User: The target is a bacterial CHY-type domain-containing protein.

Target sequence: MRIYGSTTDDATRCVHYATALDIVAIKFRCCGRYYPCYQCHAEGETHPAVRWPAAEWSERAILCGECRTELTITAYRQTTSCPACGAAFNERCGLHAHLYFEVPEPAPEPTPEPATAPPEGIRE

Starting nanobody, numbered sequentially along the chain: QLQLVESGGGLVQAGGSLRLSCTASGSVRIWGWFRQGPGKEREFVAVIVVINGFTYYVDSVKGRFTISRDNAKNTLYLQMNSLKSEDTAVYYCAAESRREPYEDYWGKGTRVTVSS

Here is the predicted structure of the unmutated complex.
């Protein structure tokens, strides 16, 4: 299987992300090609990235660079390590997930109690 | 360590506008906004990728909010128009540092209250 982009080793690290835990490549929905990161795709392609809709998260679009096992997007988002080889993944789920996947808005929570004061823990 | 400082929150009537700002202490690769409404989990609002300017928005704000940045001031903006009561939240600036460690950094948040 071919990995596109500016890879620096066989574990799919690249010039942009090269820590010990940066061992995941992502298949991009727009072209079906594996890249180590969003920046590698942006540099290597002339089309914009298209994120995976949540309805398509059964697709095997995640590659563990250590053992070359393909994971579904759903399985990847539920783990901190490769289920096949045990290698730890970088847990950058804040901003990075939204570059690759259409992460759904959370389901509505139970109605909060009316607030009479500012919420705790957010001040400062 | 990267520091992010938000400003521009406040009280606004529905249909109104606000512009949030976030100043970073260092270079960033990916910059974005999240928000946490009363009794809700923190949710994604918008992101900008620094190298190519690509942006993405959560569906509920498309057409109303605009993310942008000023490289000279190292500042991220969120222009919020046509505000609705469901936009009431604490808004957080978030970024990935350009330098190691490549961690997600978060501001302390700025509160936006949209009254009807």
């Amino acid at each position: 299987m071919r990995i596109y982009g500016s890879t620096t080793d066989d574990a799919t690290r690249c010039v942009h992300y090269a820590t010990a835990l940066d061992i995941v490549a992502i298949k991009f929905r727009c072209c079906g090609r594996y890249y180590p990161c969003y920046q590698c795709h942006a540099e290597g392609e002339t089309h914009p990235a298209v994120r995976w809709p949540a309805a398509e998260w059964s697709e095997r679009a995640i590659l563990c660079g250590e053992c070359r096992t393909e994971l579904t997007i759903t399985a990847y988002r539920q783990t901190t390590s490769c289920p096949a080889c045990g290698a730890a993944f970088n847990e950058r789920c804040g901003l990075h997930a939204h570059l690759y996947f259409e992460v759904p808005e959370p389901a509505p929570e139970p109605t909060p109690e009316p607030a009479t004061a500012p919420p705790e823990g957010i001040r400062e | 360590q990267l520091q992010l400082v938000e400003s521009g929150g406040g009280l606004v009537q529905a249909g109104g506008s606000l512009r949030l700002s976030c100043t970073a202490s260092g270079s960033v690769r990916i910059w974005g906004w999240f928000r946490q409404g009363p009794g809700k989990e923190r949710e994604f609002v918008a992101v900008i990728v620094v190298i190519n300017g690509f942006t993405y928005y959560v569906d509920s704000v498309k057409g109303r909010f605009t993310i942008s940045r000023d490289n000279a001031k190292n500042t991220l903006y969120l222009q919020m128009n046509s505000l609705k009561s469901e936009d009431t939240a604490v808004y957080y600036c978030a970024a990935e540092s350009r330098r190691e460690p490549y961690e997600d950094y978060w501001g302390k948040g700025t509160r936006v209250t949209v009254s009807s």

Expert: All the structures and binding effects discussed here are computed, not measured.

User: What does the substitution R29V do to the binder?

Expert: It leaves predicted binding about the same. R29 hydrogen-bonds to the target's H16 backbone and to Y17, and rests against Y17. Valine only grazes target Y38 and Q39. New contacts from binder I51, Y56 and S60 may compensate. The starting sequence remains the working design.

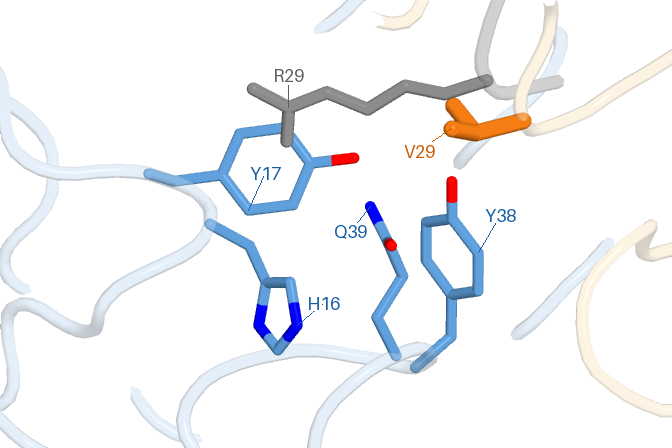
R29V beside target H16, Y17, Y38 and Q39, with the old side chain gray, the new one orange and target residues blue. These views use one predicted model apiece and draw its polar contacts as dashes; only those that persist from model to model count as bonds in the text.

User: How about Y56I?

Expert: Predicted binding holds level, and the substitution is not kept. Isoleucine lies against target R51 as tyrosine does, suggesting that this contact needs no aromatic ring. Hydrogen bonds from binder R29 to target Y17 and from binder D104 to the target's G94 backbone disappear without evident cost.

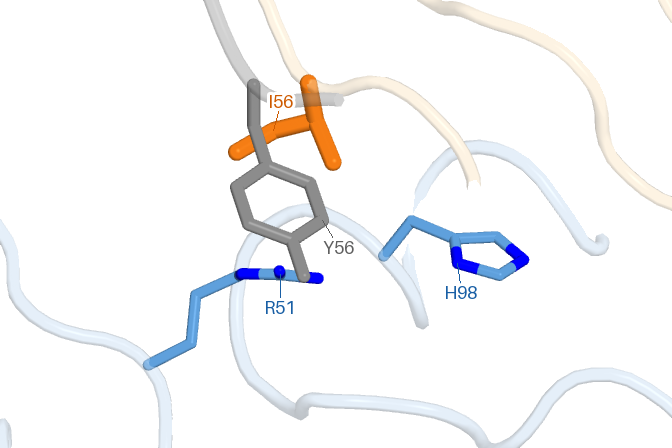
Y56I with target R51 and H98.

User: What happens with Y102G?

Expert: There is no clear predicted change, so Y102 stays. The tyrosine leans on target Y17 and T19, whereas glycine hardly reaches N90, R92 and C93. Binder R29 also loses its hydrogen bond to target Y17. The ring at 102 appears dispensable.

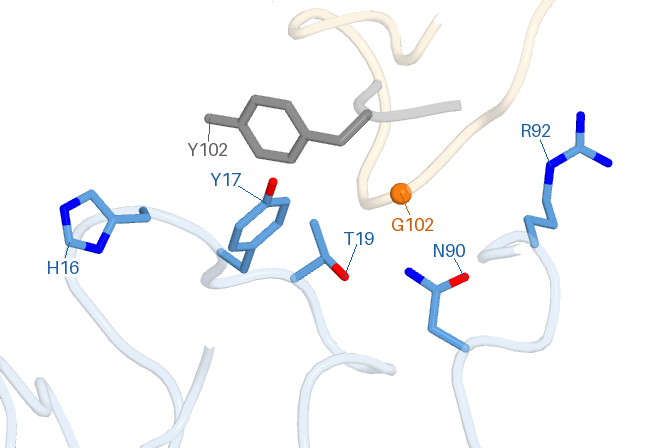
Y102G with target H16, Y17, T19, N90 and R92.

User: And W31M?

Expert: This step gives a predicted gain, and M31 enters the working design. Tryptophan has no consistent target contact, and methionine only brushes target L95. A smaller, flexible side chain may fit better beside the interface, but the contacts do not explain the gain: binder R29 loses its hydrogen bond to target Y17, and binder K62 approaches the similarly charged target R51.

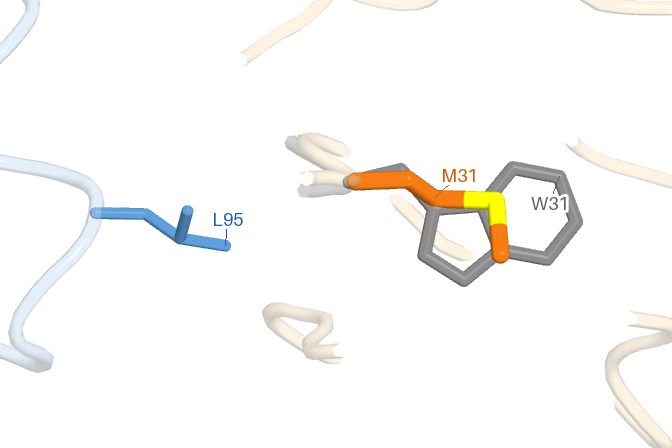
W31M with target L95.

User: With M31 in place, what does A95G do?

Expert: It makes little predicted difference and is set aside. Alanine and glycine both have only marginal contact with target L95, so the methyl group seems to contribute little.

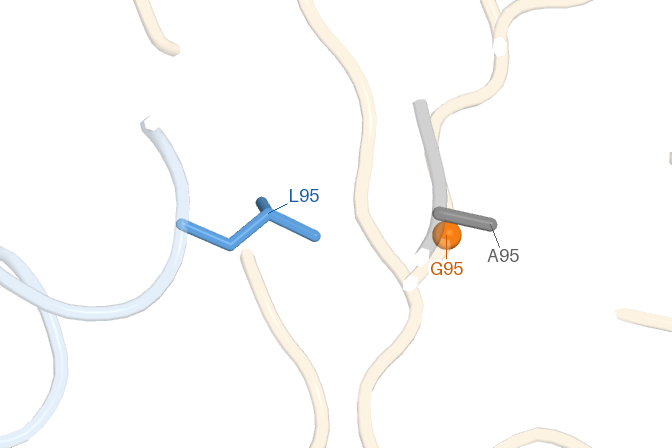
Binder A95G with target L95.

User: What about R29N?

Expert: The variant is predicted to bind about as well as the working design, which keeps R29. Asparagine gives up the hydrogen bond to the target's H16 backbone and merely skims Y17, Y38 and Q39. The binder shifts, gaining hydrogen bonds from its Y56 to the target's A49 backbone and from its E96 to target Y38. Meanwhile, its V47 and I51 lose contact with target L95 and Q39, respectively. These changes may cancel out.

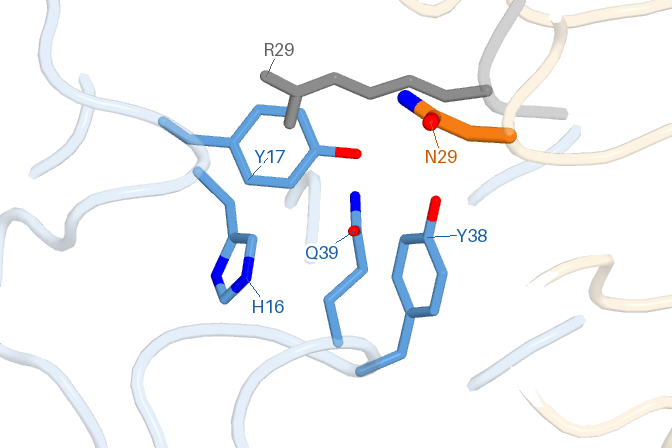
R29N with target H16, Y17, Y38 and Q39.

User: How does V49W fare?

Expert: It brings a large predicted loss, so V49 is retained. Valine nestles against target Y38 and L99, while the tryptophan variant cannot be placed reliably on the target. The likely reason is that the bulky indole overfills a space suited to a small hydrophobic group.

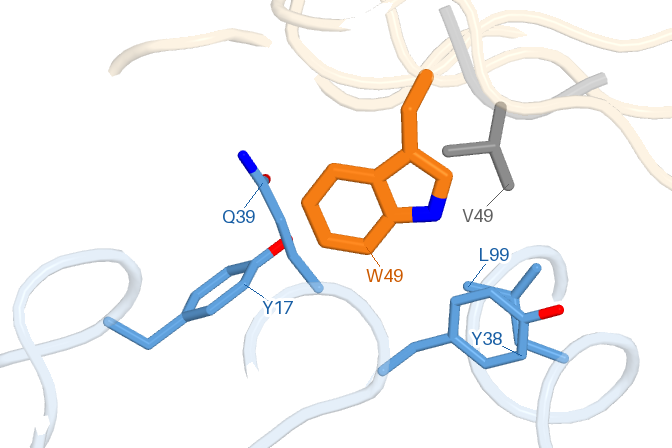
V49W with target Y17, Y38, Q39 and L99.

User: What comes of Y102L?

Expert: Predicted binding is essentially unchanged, and the working design stands. Tyrosine contacts target Y17, T19, N90 and R92. Leucine meets T19, L21 and N90 in a shifted arrangement, with binder R29 settling against target H16. Together with the glycine result, this suggests a tolerant position.

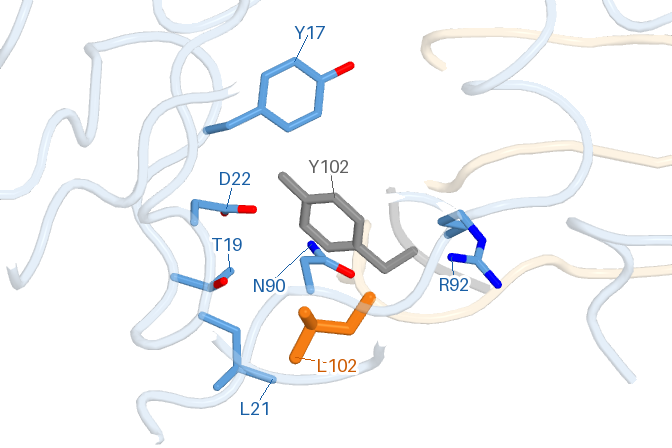
Y102L with target Y17, T19, L21, D22, N90 and R92.

User: And E96M?

Expert: It is predicted to impair binding severely and is dropped. E96 hydrogen-bonds to target Y17 and H96 and sits against both, as well as C93. With methionine, no dependable binding arrangement emerges. Methionine has similar reach but lacks the carboxylate, which points to those hydrogen bonds as an anchor.

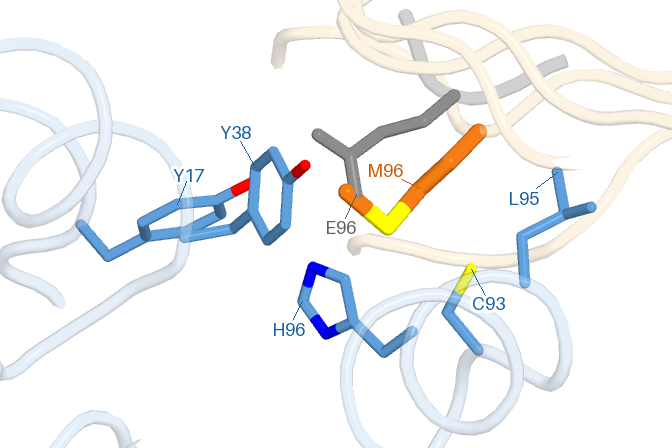
Binder E96M with target Y17, Y38, C93, L95 and H96.

User: What is the effect of V47N?

Expert: The variant is a far poorer predicted binder, so V47 stays. Valine presses against target L95 and L99. Asparagine instead hydrogen-bonds to the L95 backbone, and the binder moves. A polar amide is probably a poor match for these leucines, even when it finds a hydrogen-bond partner.

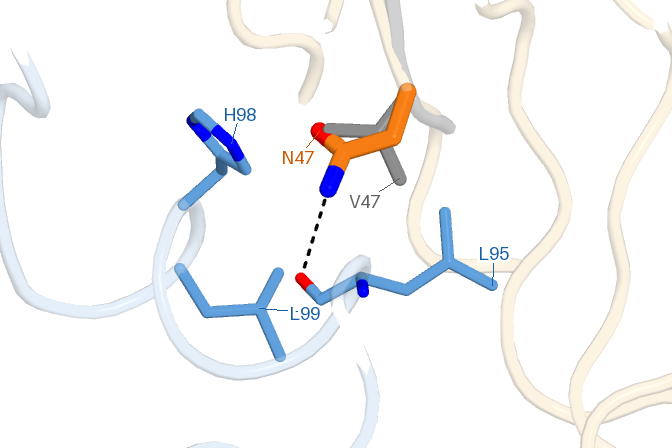
V47N with target L95, H98 and L99.

User: How does R29I compare with the working design?

Expert: It is predicted to bind more weakly and is not adopted. Arginine's hydrogen bond to the target's H16 backbone and its packing against Y17 give way to glancing contacts with Y17, Y38 and Q39. Binder I51 also parts from target Q39. R29N shares these changes without a predicted loss, so the contacts leave the difference unexplained.

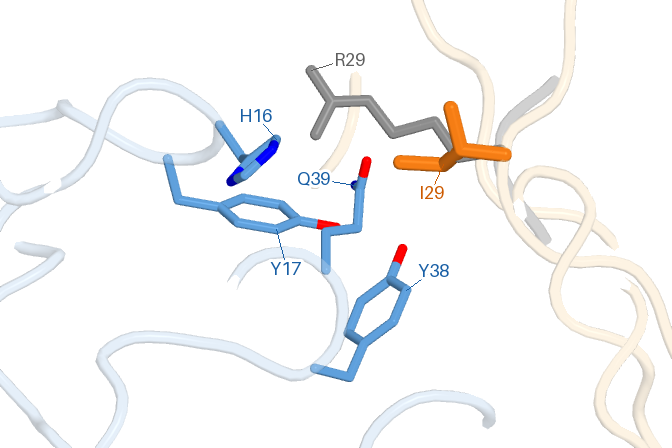
R29I with target H16, Y17, Y38 and Q39.

User: What does F54Q do?

Expert: It is predicted to improve binding, making the working design W31M/F54Q. Phenylalanine rests on target P48, whereas glutamine makes only faint contact with P48 and A49. A polar side chain may suit this loop better, although no new contact accounts for the gain.

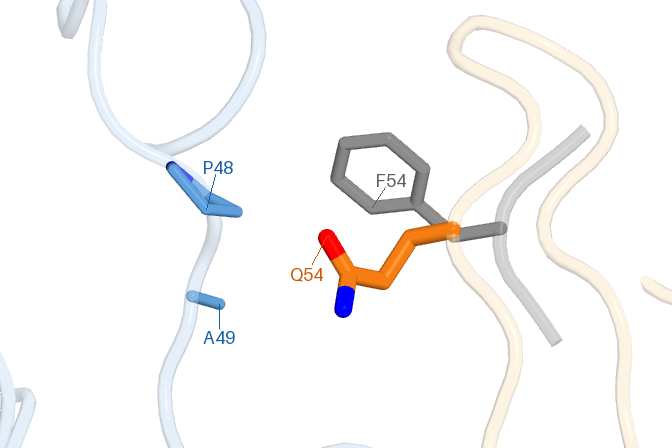
F54Q with target P48 and A49.

User: What about A95E on that background?

Expert: The prediction is roughly even, and alanine is kept. Glutamate, like alanine, scarcely meets target L95. The binder repositions, bringing its R29 against target Q39 and its F34 against target G94, while its S60 forms a backbone hydrogen bond with target E105. These additions yield no net predicted benefit.

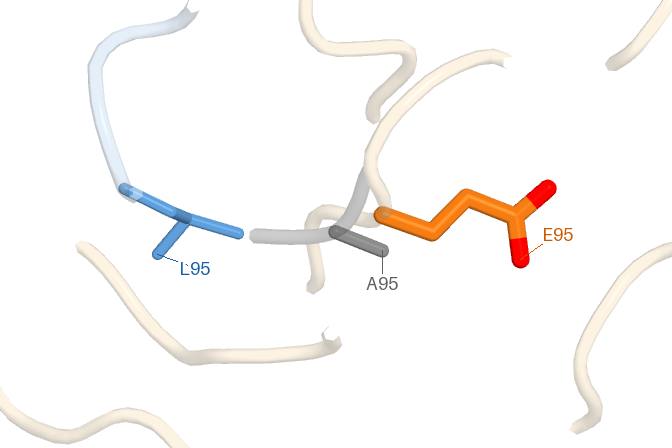
Binder A95E with target L95.

User: And R29N, now with Q54 present?

Expert: Here it makes a better predicted binder and joins the working design. Arginine's hydrogen bond to the target's H16 backbone is replaced by light contact with Y17, Y38 and Q39, and binder I51 leaves target Q39. That does not explain the gain. R29N is neutral without F54Q, so its effect appears to depend on the background. Arginine no longer lies against target Y17 in this one, perhaps leaving less to lose.

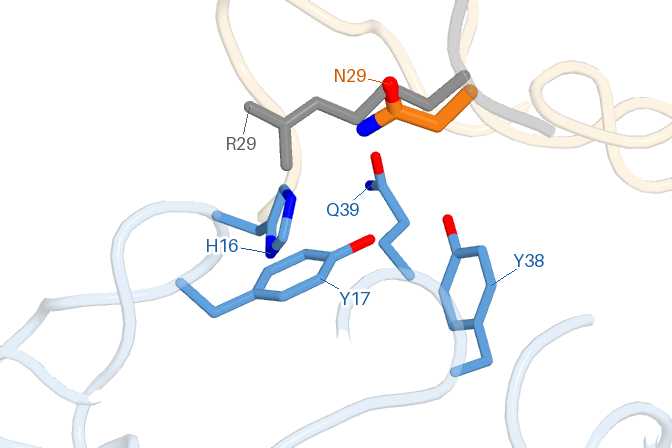
R29N in the W31M/F54Q background, with target H16, Y17, Y38 and Q39.

User: What happens with Y56R?

Expert: A large predicted loss follows, and Y56 remains. Tyrosine lies against target R51 and L99. Arginine keeps the R51 contact and hydrogen-bonds to the target's A49 backbone, but loses L99 and puts a positive charge beside R51. As the binder shifts, its F44 and V49 gain contacts with target L95 and L99, respectively, while its I51 leaves target E43 and its Q54 loses a hydrogen bond to the A49 backbone. Since uncharged isoleucine is tolerated in the starting design, repulsion is a plausible cause.

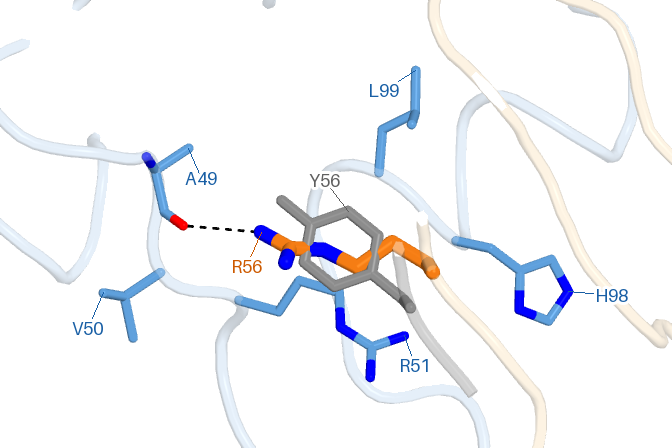
Y56R with target A49, V50, R51, H98 and L99.

User: And E96R?

Expert: This variant is predicted to bind far more weakly, so E96 stays. Glutamate hydrogen-bonds to target Y17, Y38 and H96 and forms a salt bridge with R92. The arginine variant has no trustworthy placement. Its longer, positive side chain probably disrupts that network and repels R92. Neutral methionine also brings a large predicted loss, so removing the carboxylate may be damaging enough.

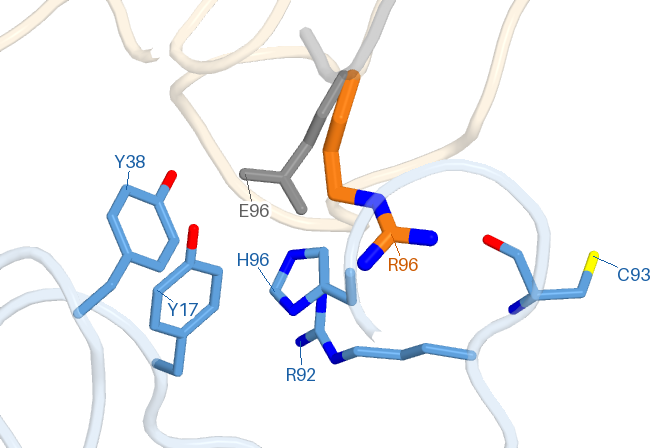
Binder E96R laid onto the working design's pose, with target Y17, Y38, R92, C93 and H96.

User: Which design comes out best overall?

Expert: R29N/W31M/F54Q, a far better predicted binder than the start, with a confidently modelled interface.

Its sequence: QLQLVESGGGLVQAGGSLRLSCTASGSVNIMGWFRQGPGKEREFVAVIVVINGQTYYVDSVKGRFTISRDNAKNTLYLQMNSLKSEDTAVYYCAAESRREPYEDYWGKGTRVTVSS

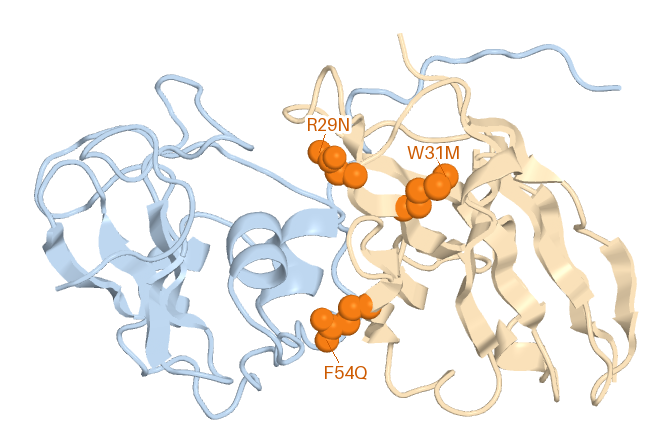
The whole complex, with the target pale blue, the binder pale orange and the R29N/W31M/F54Q side chains as orange spheres.

User: What does this target want from a binder?

Expert: The predictions favor a carboxylate anchor beside a compact hydrophobic patch. Binder E96 supplies the anchor, engaging target Y17, Y38, H96 and R92. Small nonpolar side chains suit binder positions 47 and 49, which meet target L99 and Y38 in the best design. Binder I30, F34, F44 and A94 extend the patch across the target helix containing L95, H98 and L99, though no step tests them. At binder position 56, an uncharged side chain that can lie against target R51 is favored.

The predicted gains come from binder positions with light contact: methionine at 31, glutamine at 54 and, with both present, asparagine at 29. In the best design, Q54 also hydrogen-bonds to the target's A49 backbone. Binder positions 95 and 102 tolerate the substitutions tried.

The predictions argue against removing or reversing the binder's charge at 96, adding a polar amide at 47 or a bulky ring at 49, placing a positive charge at 56 and, less strongly, using isoleucine at 29.